A helical minibinder for a bacterial fructose phosphotransferase

The starting design was a 75-residue minibinder that laid its first two helices against a strand and a neighboring helical surface of its target, bacterial protein-N(pi)-phosphohistidine--D-fructose phosphotransferase. All structures and outcomes described here were computed, and none was measured in a laboratory.

Target sequence: MNIVAITACTSGIAHTYIAKEKLIKAAQSLGHSIYVETQGTIGVENELRKENIAEADVVIIAADIKVSGKERFAGKRIVEVPTQLLIKSPKALINKLQEDMIPKV

Starting binder sequence: SPAEDLLDLVRDYRDMARNNPEISRRNVEFIRDFFEDLMRALLAAGEISEAELREVKALLEELDEIIREMAAAEQ

Structure prediction before any mutation:
């Protein structure tokens, strides 16, 4: 799958960084493409490129605060979760999303 | 423990879903099913007590109630 994601917490939060790292490692270990933008009180880092959004199969928003720019994902499959879910169960979440993207006979 | 972690996750998500009306009904349905999958995995591994299982099921029912409220609001 082509995955794009946002992780977002308040300033000084190691959980935003940990969630990003857990998500990237899980996606790569399962053979998925992934790009992660972070949003915080200082601003946006690693802003998602329009090309990567257009190619995305799924958008993961791992946020404990309101995120900006969700209109960029209009028409995409979006899943919104607390950051702790990605820290605790990132592979299981990605596998569940992949299963839901495959048509069942 | 894995069961306590699951309980914390479901409680946190329930609160997030209640406090964030912008979250779609389909998002809550997906995550509710995801939590049930985790619950069943812990049960199969013998890593959840009957009391903890009852608590997870009660929390899943709260998510189902939120889903029904969202569906009613869409009519």
């Amino acid at each position: 799958m082509n995955i794009v994601a946002i992780t977002a917490c308040t300033s000084g939060i190691a959980h935003t960084y940990i969630a990003k790292e857990k998500l990237i490692k899980a996606a790569q270990s399962l053979g998925h493409s992934i790009y992660v933008e972070t949003q915080g009180t200082i601003g946006v880092e690693n802003e998602l490129r329009k090309e990567n959004i257009a190619e995305a199969d799924v958008v993961i928003i791992a946020a404990d605060i309101k995120v900006s720019g969700k209109e960029r994902f209009a028409g995409k499959r979006i899943v919104e979760v607390p950051t702790q879910l990605l820290i605790k169960s990132p592979k299981a979440l990605i596998n569940k999303l992949q299963e839901d993207m495959i048509p069942k006979v | 423990s894995p069961a306590e972690d699951l309980l914390d996750l479901v409680r946190d998500y329930r609160d997030m879903a209640r406090n964030n009306p912008e979250i779609s009904r389909r998002n809550v349905e997906f995550i509710r099913d995801f939590f049930e999958d985790l619950m069943r995995a812990l049960l199969a591994a013998g890593e959840i007590s009957e009391a903890e299982l009852r608590e997870v099921k009660a929390l899943l029912e709260e998510l189902d109630e939120i889903i029904r409220e969202m569906a009613a609001a869409e009519q």

On the binder's first helix, Asp5 formed a salt bridge with target Lys88, while Leu9, Tyr13 and Met16 covered the target from Glu80 to Lys88. On the second, Asn27 hydrogen-bonded to the backbone of target Glu80, and Asp37 paired with target Lys96. Between them, binder Phe30, Ile31, Phe34 and Phe35 met a hydrophobic patch that included target Val79, Val81, Leu85 and Leu93. Each candidate was made by mutating the best binder so far, the incumbent, and was compared with it.

The first candidate combined L9M, M16Y and F30H. Leu9 had touched target Gln84, Leu85 and Lys88, Met16 had covered target Glu80 to Pro82, and Phe30 had rested among target Val79, Leu93, Lys96, Leu97 and Asp100. The calculation strongly disfavored the combination. The binder could no longer be placed reliably. A polar histidine may have suited the largely hydrophobic site poorly, but the three effects could not be separated.

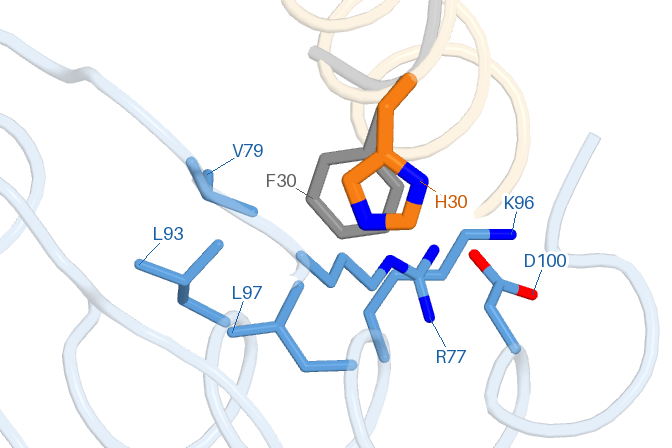
F30H is shown near target Val79, Leu93, Lys96 and Leu97, with the old side chain gray, the new one orange and target residues blue. These views use one predicted model apiece and draw its polar contacts as dashes; the text counts only contacts that most of the models share.

Next came L7V and F34V. Leu7 had no lasting contact with the target, whereas Phe34 lay against target Leu85, Ala92, Leu93 and Lys96. This candidate came out ahead in the prediction and became the incumbent. Val7 stayed off the interface, and Val34 kept only target Leu85 and Lys96. Binder Asp37 and Leu38 settled against target Lys96 and Ser89, respectively, although the first helix lost some contacts. Removing the bulky ring perhaps let the second helix seat more comfortably.

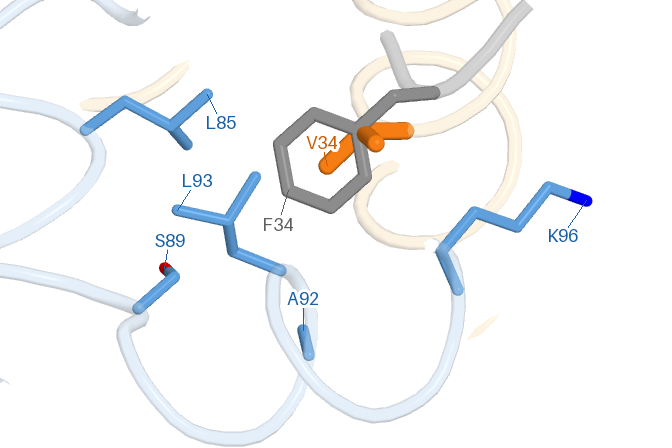
F34V is shown with target Leu85, Ala92, Leu93 and Lys96.

N27K replaced the asparagine that touched target Glu80 and hydrogen-bonded to its backbone. The mutation was predicted to weaken binding greatly. No dependable bound arrangement emerged, suggesting that lysine was too long for a position so near the target's strand.

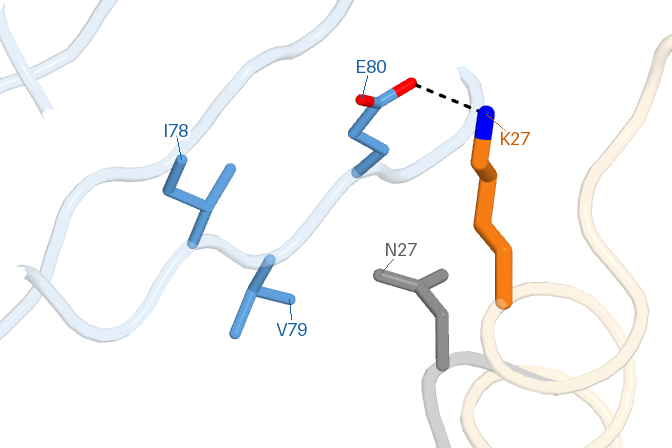
N27K is shown beside target Ile78, Val79 and Glu80.

E36A, M39R and E47Q changed two residues in the second helix and one in a loop, none in regular contact with the target. The prediction was essentially unchanged, and the mutations were not kept. The replacements also stayed clear of the target, which probably explained their lack of effect.

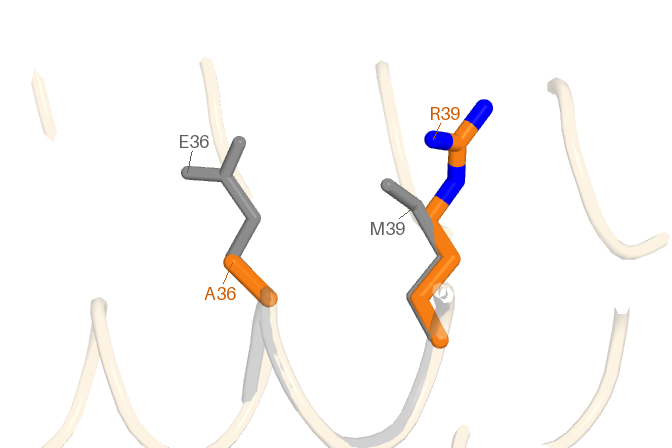
E36A and M39R are shown, with no target residue near enough to draw.

Another candidate carried D5W, F30M and L38S. Asp5 had paired with target Lys88, Phe30 had spanned the site between target Val79 and Asp100, and Leu38 had touched target Ser89. It came out far behind in the prediction. Trp5 still touched Lys88 but could not form a salt bridge, and Met30 missed target Leu93 and Asp100. Ser38 made a hydrogen bond to Ser89, but the lost charge pair and reduced coverage may have outweighed such gains.

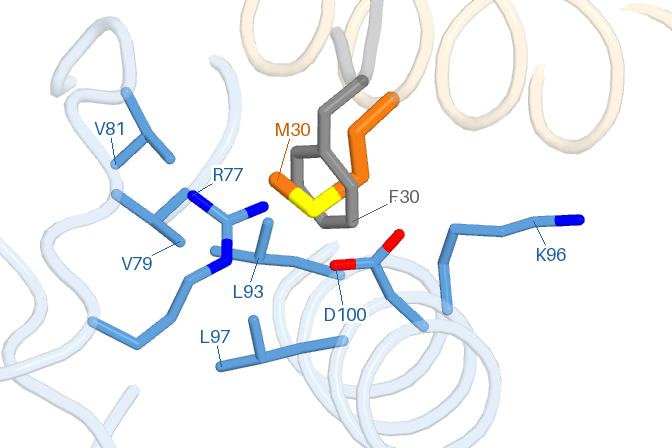
F30M is shown among target Val79, Leu93, Lys96, Leu97 and Asp100.

N27W put tryptophan in place of the asparagine bonded to the backbone of target Glu80. It was heavily disfavored by the calculation. The binder's position became uncertain, as it had with lysine, plausibly because the large ring system could not fit against the strand.

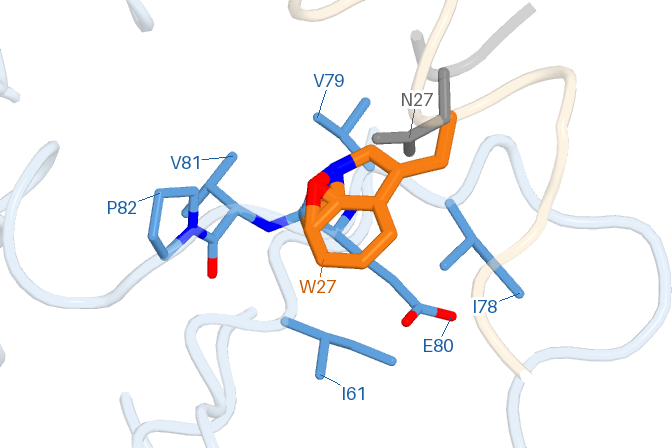
N27W is shown near target Ile61 and the stretch from Ile78 to Pro82.

I31F altered a residue that rested on target Val81 and Leu85. Predicted binding weakened sharply. The calculation found no convincing placement for the binder. Both side chains are hydrophobic, so the likely difficulty was the width and rigidity of the ring.

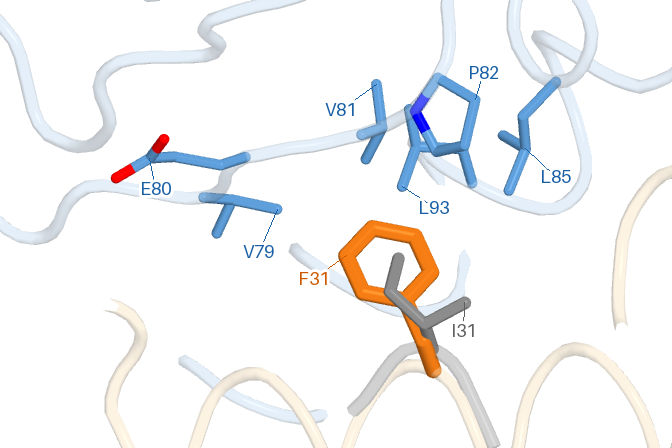
I31F is shown facing target Val81, Leu85 and Leu93.

D5P, Y13E and D37R were then made together. The two aspartates had formed salt bridges with target Lys88 and Lys96, and Tyr13 had leaned on target Pro82. The candidate fell far behind in the prediction, and no trustworthy complex was obtained. Any of the three could have contributed: proline can disturb a helix, glutamate offers little nonpolar surface to Pro82, and arginine would put a positive charge next to Lys96.

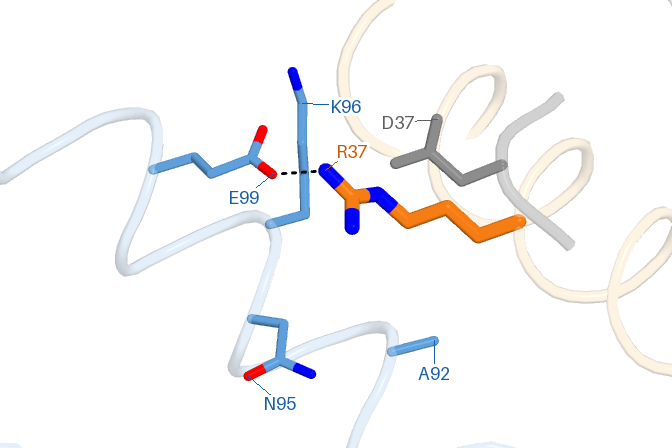
D37R is shown near target Ala92, Asn95, Lys96 and Glu99.

The next candidate combined L9I, Y13F and V34L. In the incumbent, Leu9 touched target Gln84 and Leu85, Tyr13 touched target Pro82, and Val34 touched target Leu85 and Lys96. The set was predicted to strengthen binding, and all three mutations were carried forward. Ile9 added target Lys88, Phe13 stayed on Pro82, and Leu34 added target Ala92 and Leu93. Binder Met16 regained target Val81 and Pro82, and binder Asn20 hydrogen-bonded to target Glu80, while a few second-helix contacts disappeared. Leucine may have supplied the reach of the original Phe34 with less bulk, though its contribution was not isolated.

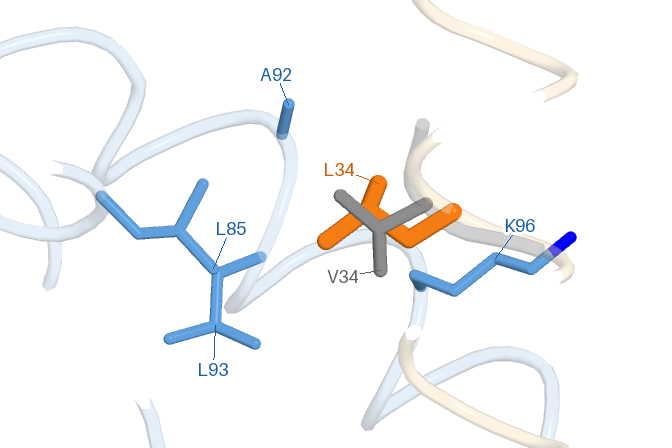
V34L is shown against target Leu85, Ala92, Leu93 and Lys96.

I31M changed an isoleucine that by now touched only target Val81. The calculation favored it, making it the new incumbent. Met31 reached both Val81 and Leu85 of the target, while binder Phe35 lost its contact with Leu85. Binder Asp12 also met target Pro82, and binder Met16 and Ile23 met target Glu80. A flexible, unbranched chain could probably follow a surface that the phenylalanine ring had not fitted.

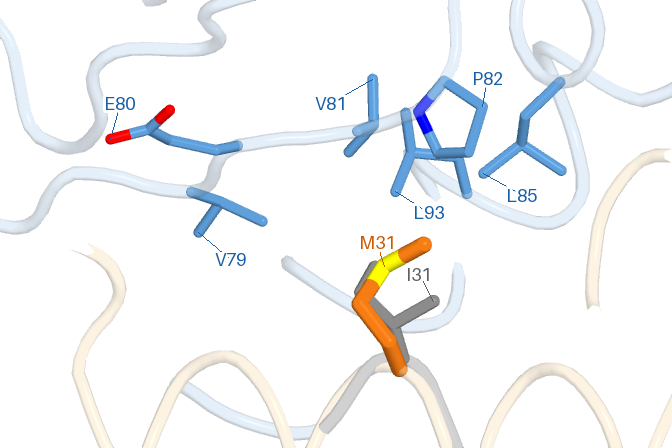
I31M is shown with target Val79, Val81, Leu85 and Leu93.

D33N, L38M and K57D followed. Asp33 only grazed target Lys96, Leu38 brushed target Leu85, Ser89 and Ala92, and Lys57 on the third helix made no consistent contact. The candidate came out level in the prediction, so the incumbent stayed. Met38 made firmer contact with Leu85, but binder Ile23 left target Glu80 and binder Asp37 lay near the similarly charged target Glu99. These peripheral changes may have been small or may have cancelled.

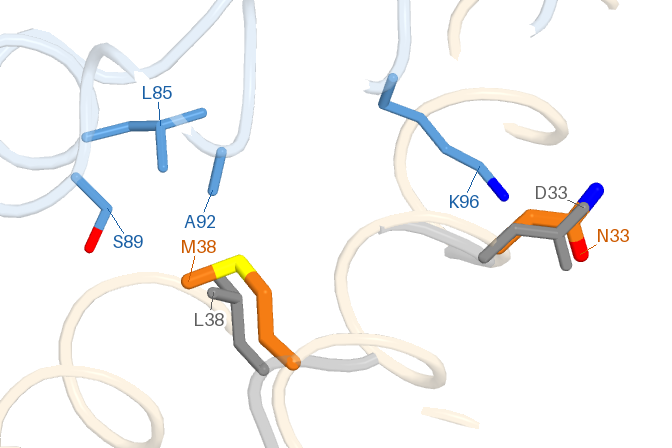
L38M and D33N are shown with target Leu85, Ser89, Ala92 and Lys96.

A3G removed a methyl group near the start of the first helix, outside the interface. The calculation showed no real preference, and alanine was retained. Glycine likewise made no stable contact, and its tendency to loosen helices apparently mattered little so near the terminus.

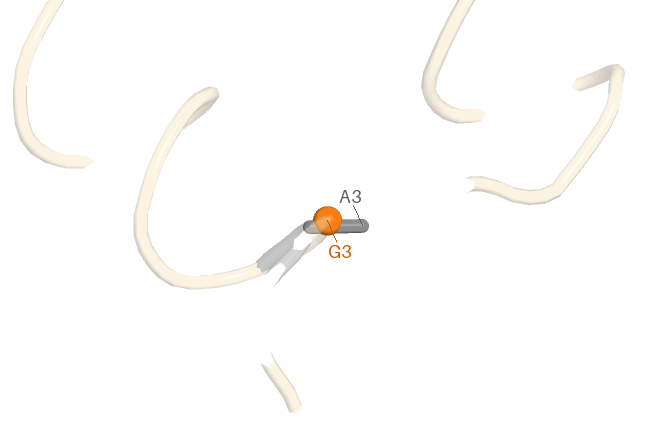
A3G is shown, with no target residue within drawing range.

M31L was paired with L38M. Met31 had bridged target Val81 and Leu85, while Leu38 only skimmed the target. Predicted binding stayed about the same, and neither mutation was adopted. Leu31 touched Val81 alone, Met38 picked up Leu85, and binder Met16 and Asn20 lost their contacts with target Glu80. One methionine may have compensated for the other in covering Leu85.

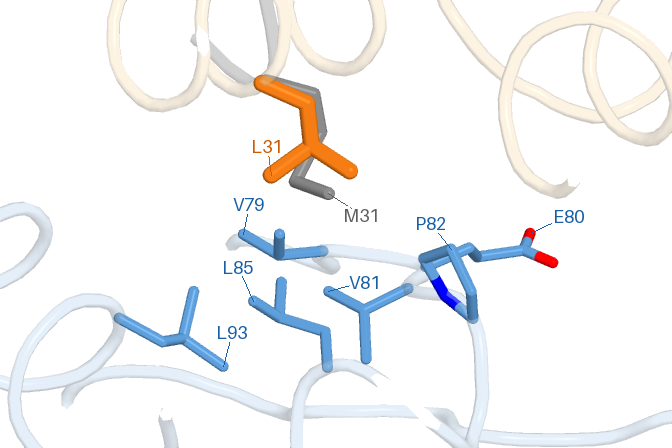
M31L is shown opposite target Val81, Leu85 and Leu93.

E4Q neutralized a first-helix glutamate that had no regular partner on the target. It neither gained nor lost appreciable ground in the prediction and was set aside. Gln4 found no partner either, suggesting that this charge mattered little to the interface.

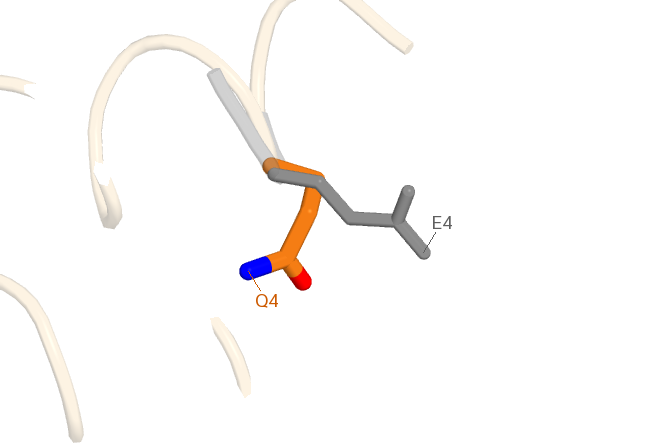
E4Q is shown, with no target residue close enough to appear.

N27Q added one methylene to the side chain that touched target Val79 and bonded to the backbone of target Glu80. The calculation disfavored it by a wide margin. Gln27 nevertheless kept both interactions and also lay against Glu80, while binder Met31 lost target Leu85. The contacts explained so large an effect only partly. Taken with lysine and tryptophan, the result suggested that the short reach of asparagine mattered, and that a hydrogen bond alone was insufficient.

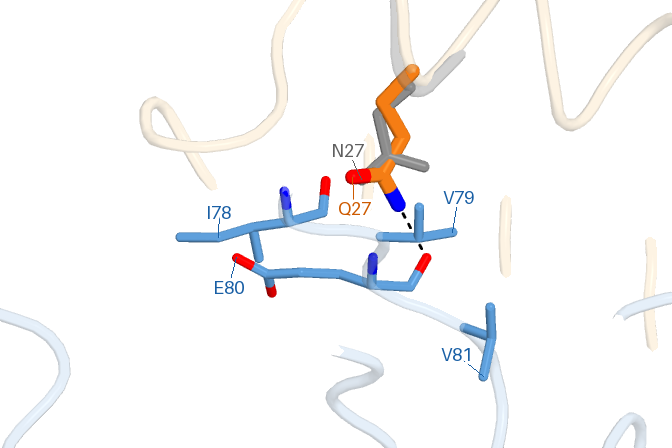
N27Q is shown along target Ile78, Val79, Glu80 and Val81.

I9L and F13Y restored two starting residues, accompanied by I23L in the loop. Ile9 had touched target Pro82, Gln84, Leu85 and Lys88, Phe13 had touched Pro82, and Ile23 had touched target Glu80. Together they were predicted to weaken binding substantially. Tyr13 and Leu23 kept their partners, but Leu9 lost Lys88, binder Asp12 lost Pro82, and binder Met16 lost target Glu80 and Val81. Small differences in shape seemed to have loosened the seating of the first helix.

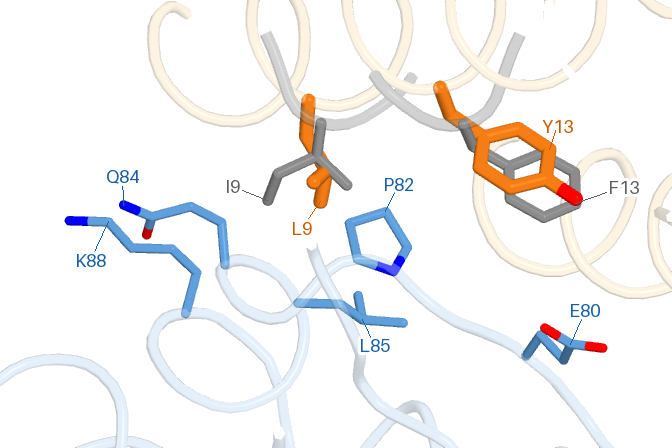
I9L and F13Y are shown near target Pro82, Gln84, Leu85 and Lys88.

F13N and I23R replaced the residues lying on target Pro82 and Glu80, respectively. This pair trailed the incumbent by a long way in the prediction. Asn13 still touched Pro82, but Arg23 made no lasting contact despite the opposite charge of Glu80, and binder Met31 lost target Leu85. The loss of nonpolar surface at either mutated position was a plausible cause.

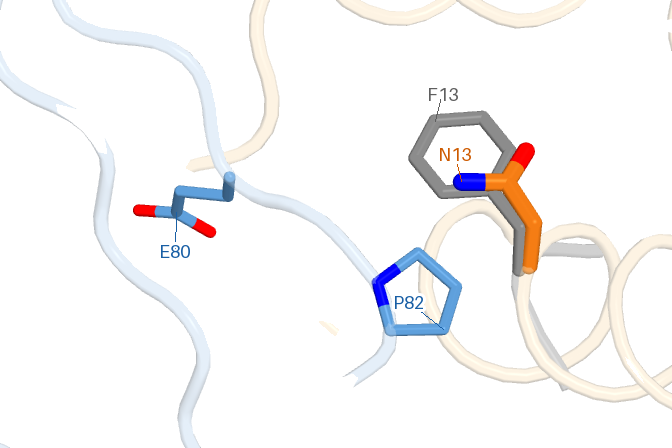
F13N is shown beside target Glu80 and Pro82.

I9L was also combined with M16F and L38M. Ile9 had lain between target Pro82 and Lys88, Met16 had covered target Glu80, Val81 and Pro82, and Leu38 had made only glancing contacts. The candidate came out behind in the prediction. Phe16 kept the same partners and Met38 remained marginal, but binder Leu9 and Asp12 both missed Pro82. The binder's loop also lost the hydrogen bond from Asn20 to target Glu80 and a salt bridge from Glu22 to target Lys70. The larger ring may have displaced the loop, although I9L could also have contributed.

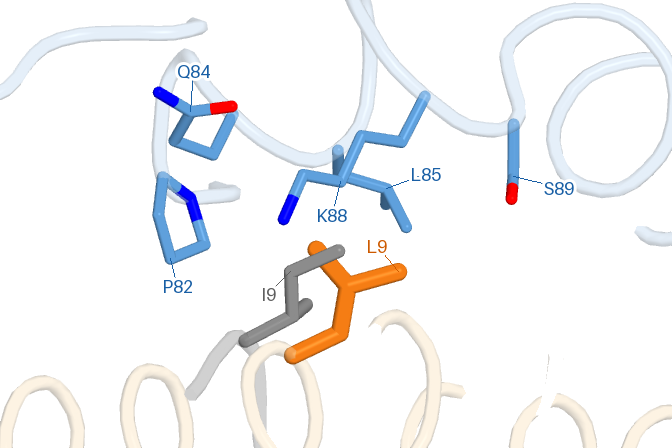
I9L is shown with target Pro82, Gln84, Leu85 and Lys88.

The best design overall was therefore the incumbent established by I31M. It differed from the start by L7V, L9I, Y13F, I31M and F34L, came out far ahead of it in the prediction, and had a confidently modelled interface.

Final binder sequence: SPAEDLVDIVRDFRDMARNNPEISRRNVEFMRDLFEDLMRALLAAGEISEAELREVKALLEELDEIIREMAAAEQ

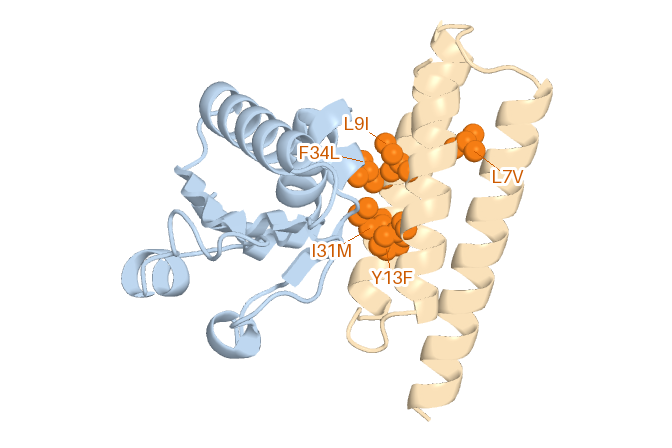
The final complex is shown with the target pale blue, the binder pale orange and the side chains that differ from the start as orange spheres.

Against this target, the predictions favored a closely fitted hydrophobic center. On the binder's second helix, that meant aromatic Phe30 over target Val79, Leu93 and Leu97, flexible Met31 across target Val81 and Leu85, and medium-sized Leu34 against target Ala92, Leu93 and Lys96. On the first helix, it meant nonpolar Ile9, Phe13 and Met16 around target Pro82. Of these positions, only 31 was mutated alone, so the other preferences were less certain.

The favored designs also kept short, polar Asn27 at the backbone of target Glu80, with acidic residues at binder positions 5 and 37 facing target Lys88 and Lys96. The predictions argued most directly against a longer side chain at 27 or a phenylalanine ring at 31. They also disfavored combinations that removed those salt bridges, replaced Phe30, returned leucine to position 9 or made position 13 polar. Candidates changed only at the rim or away from the interface offered no predicted advantage.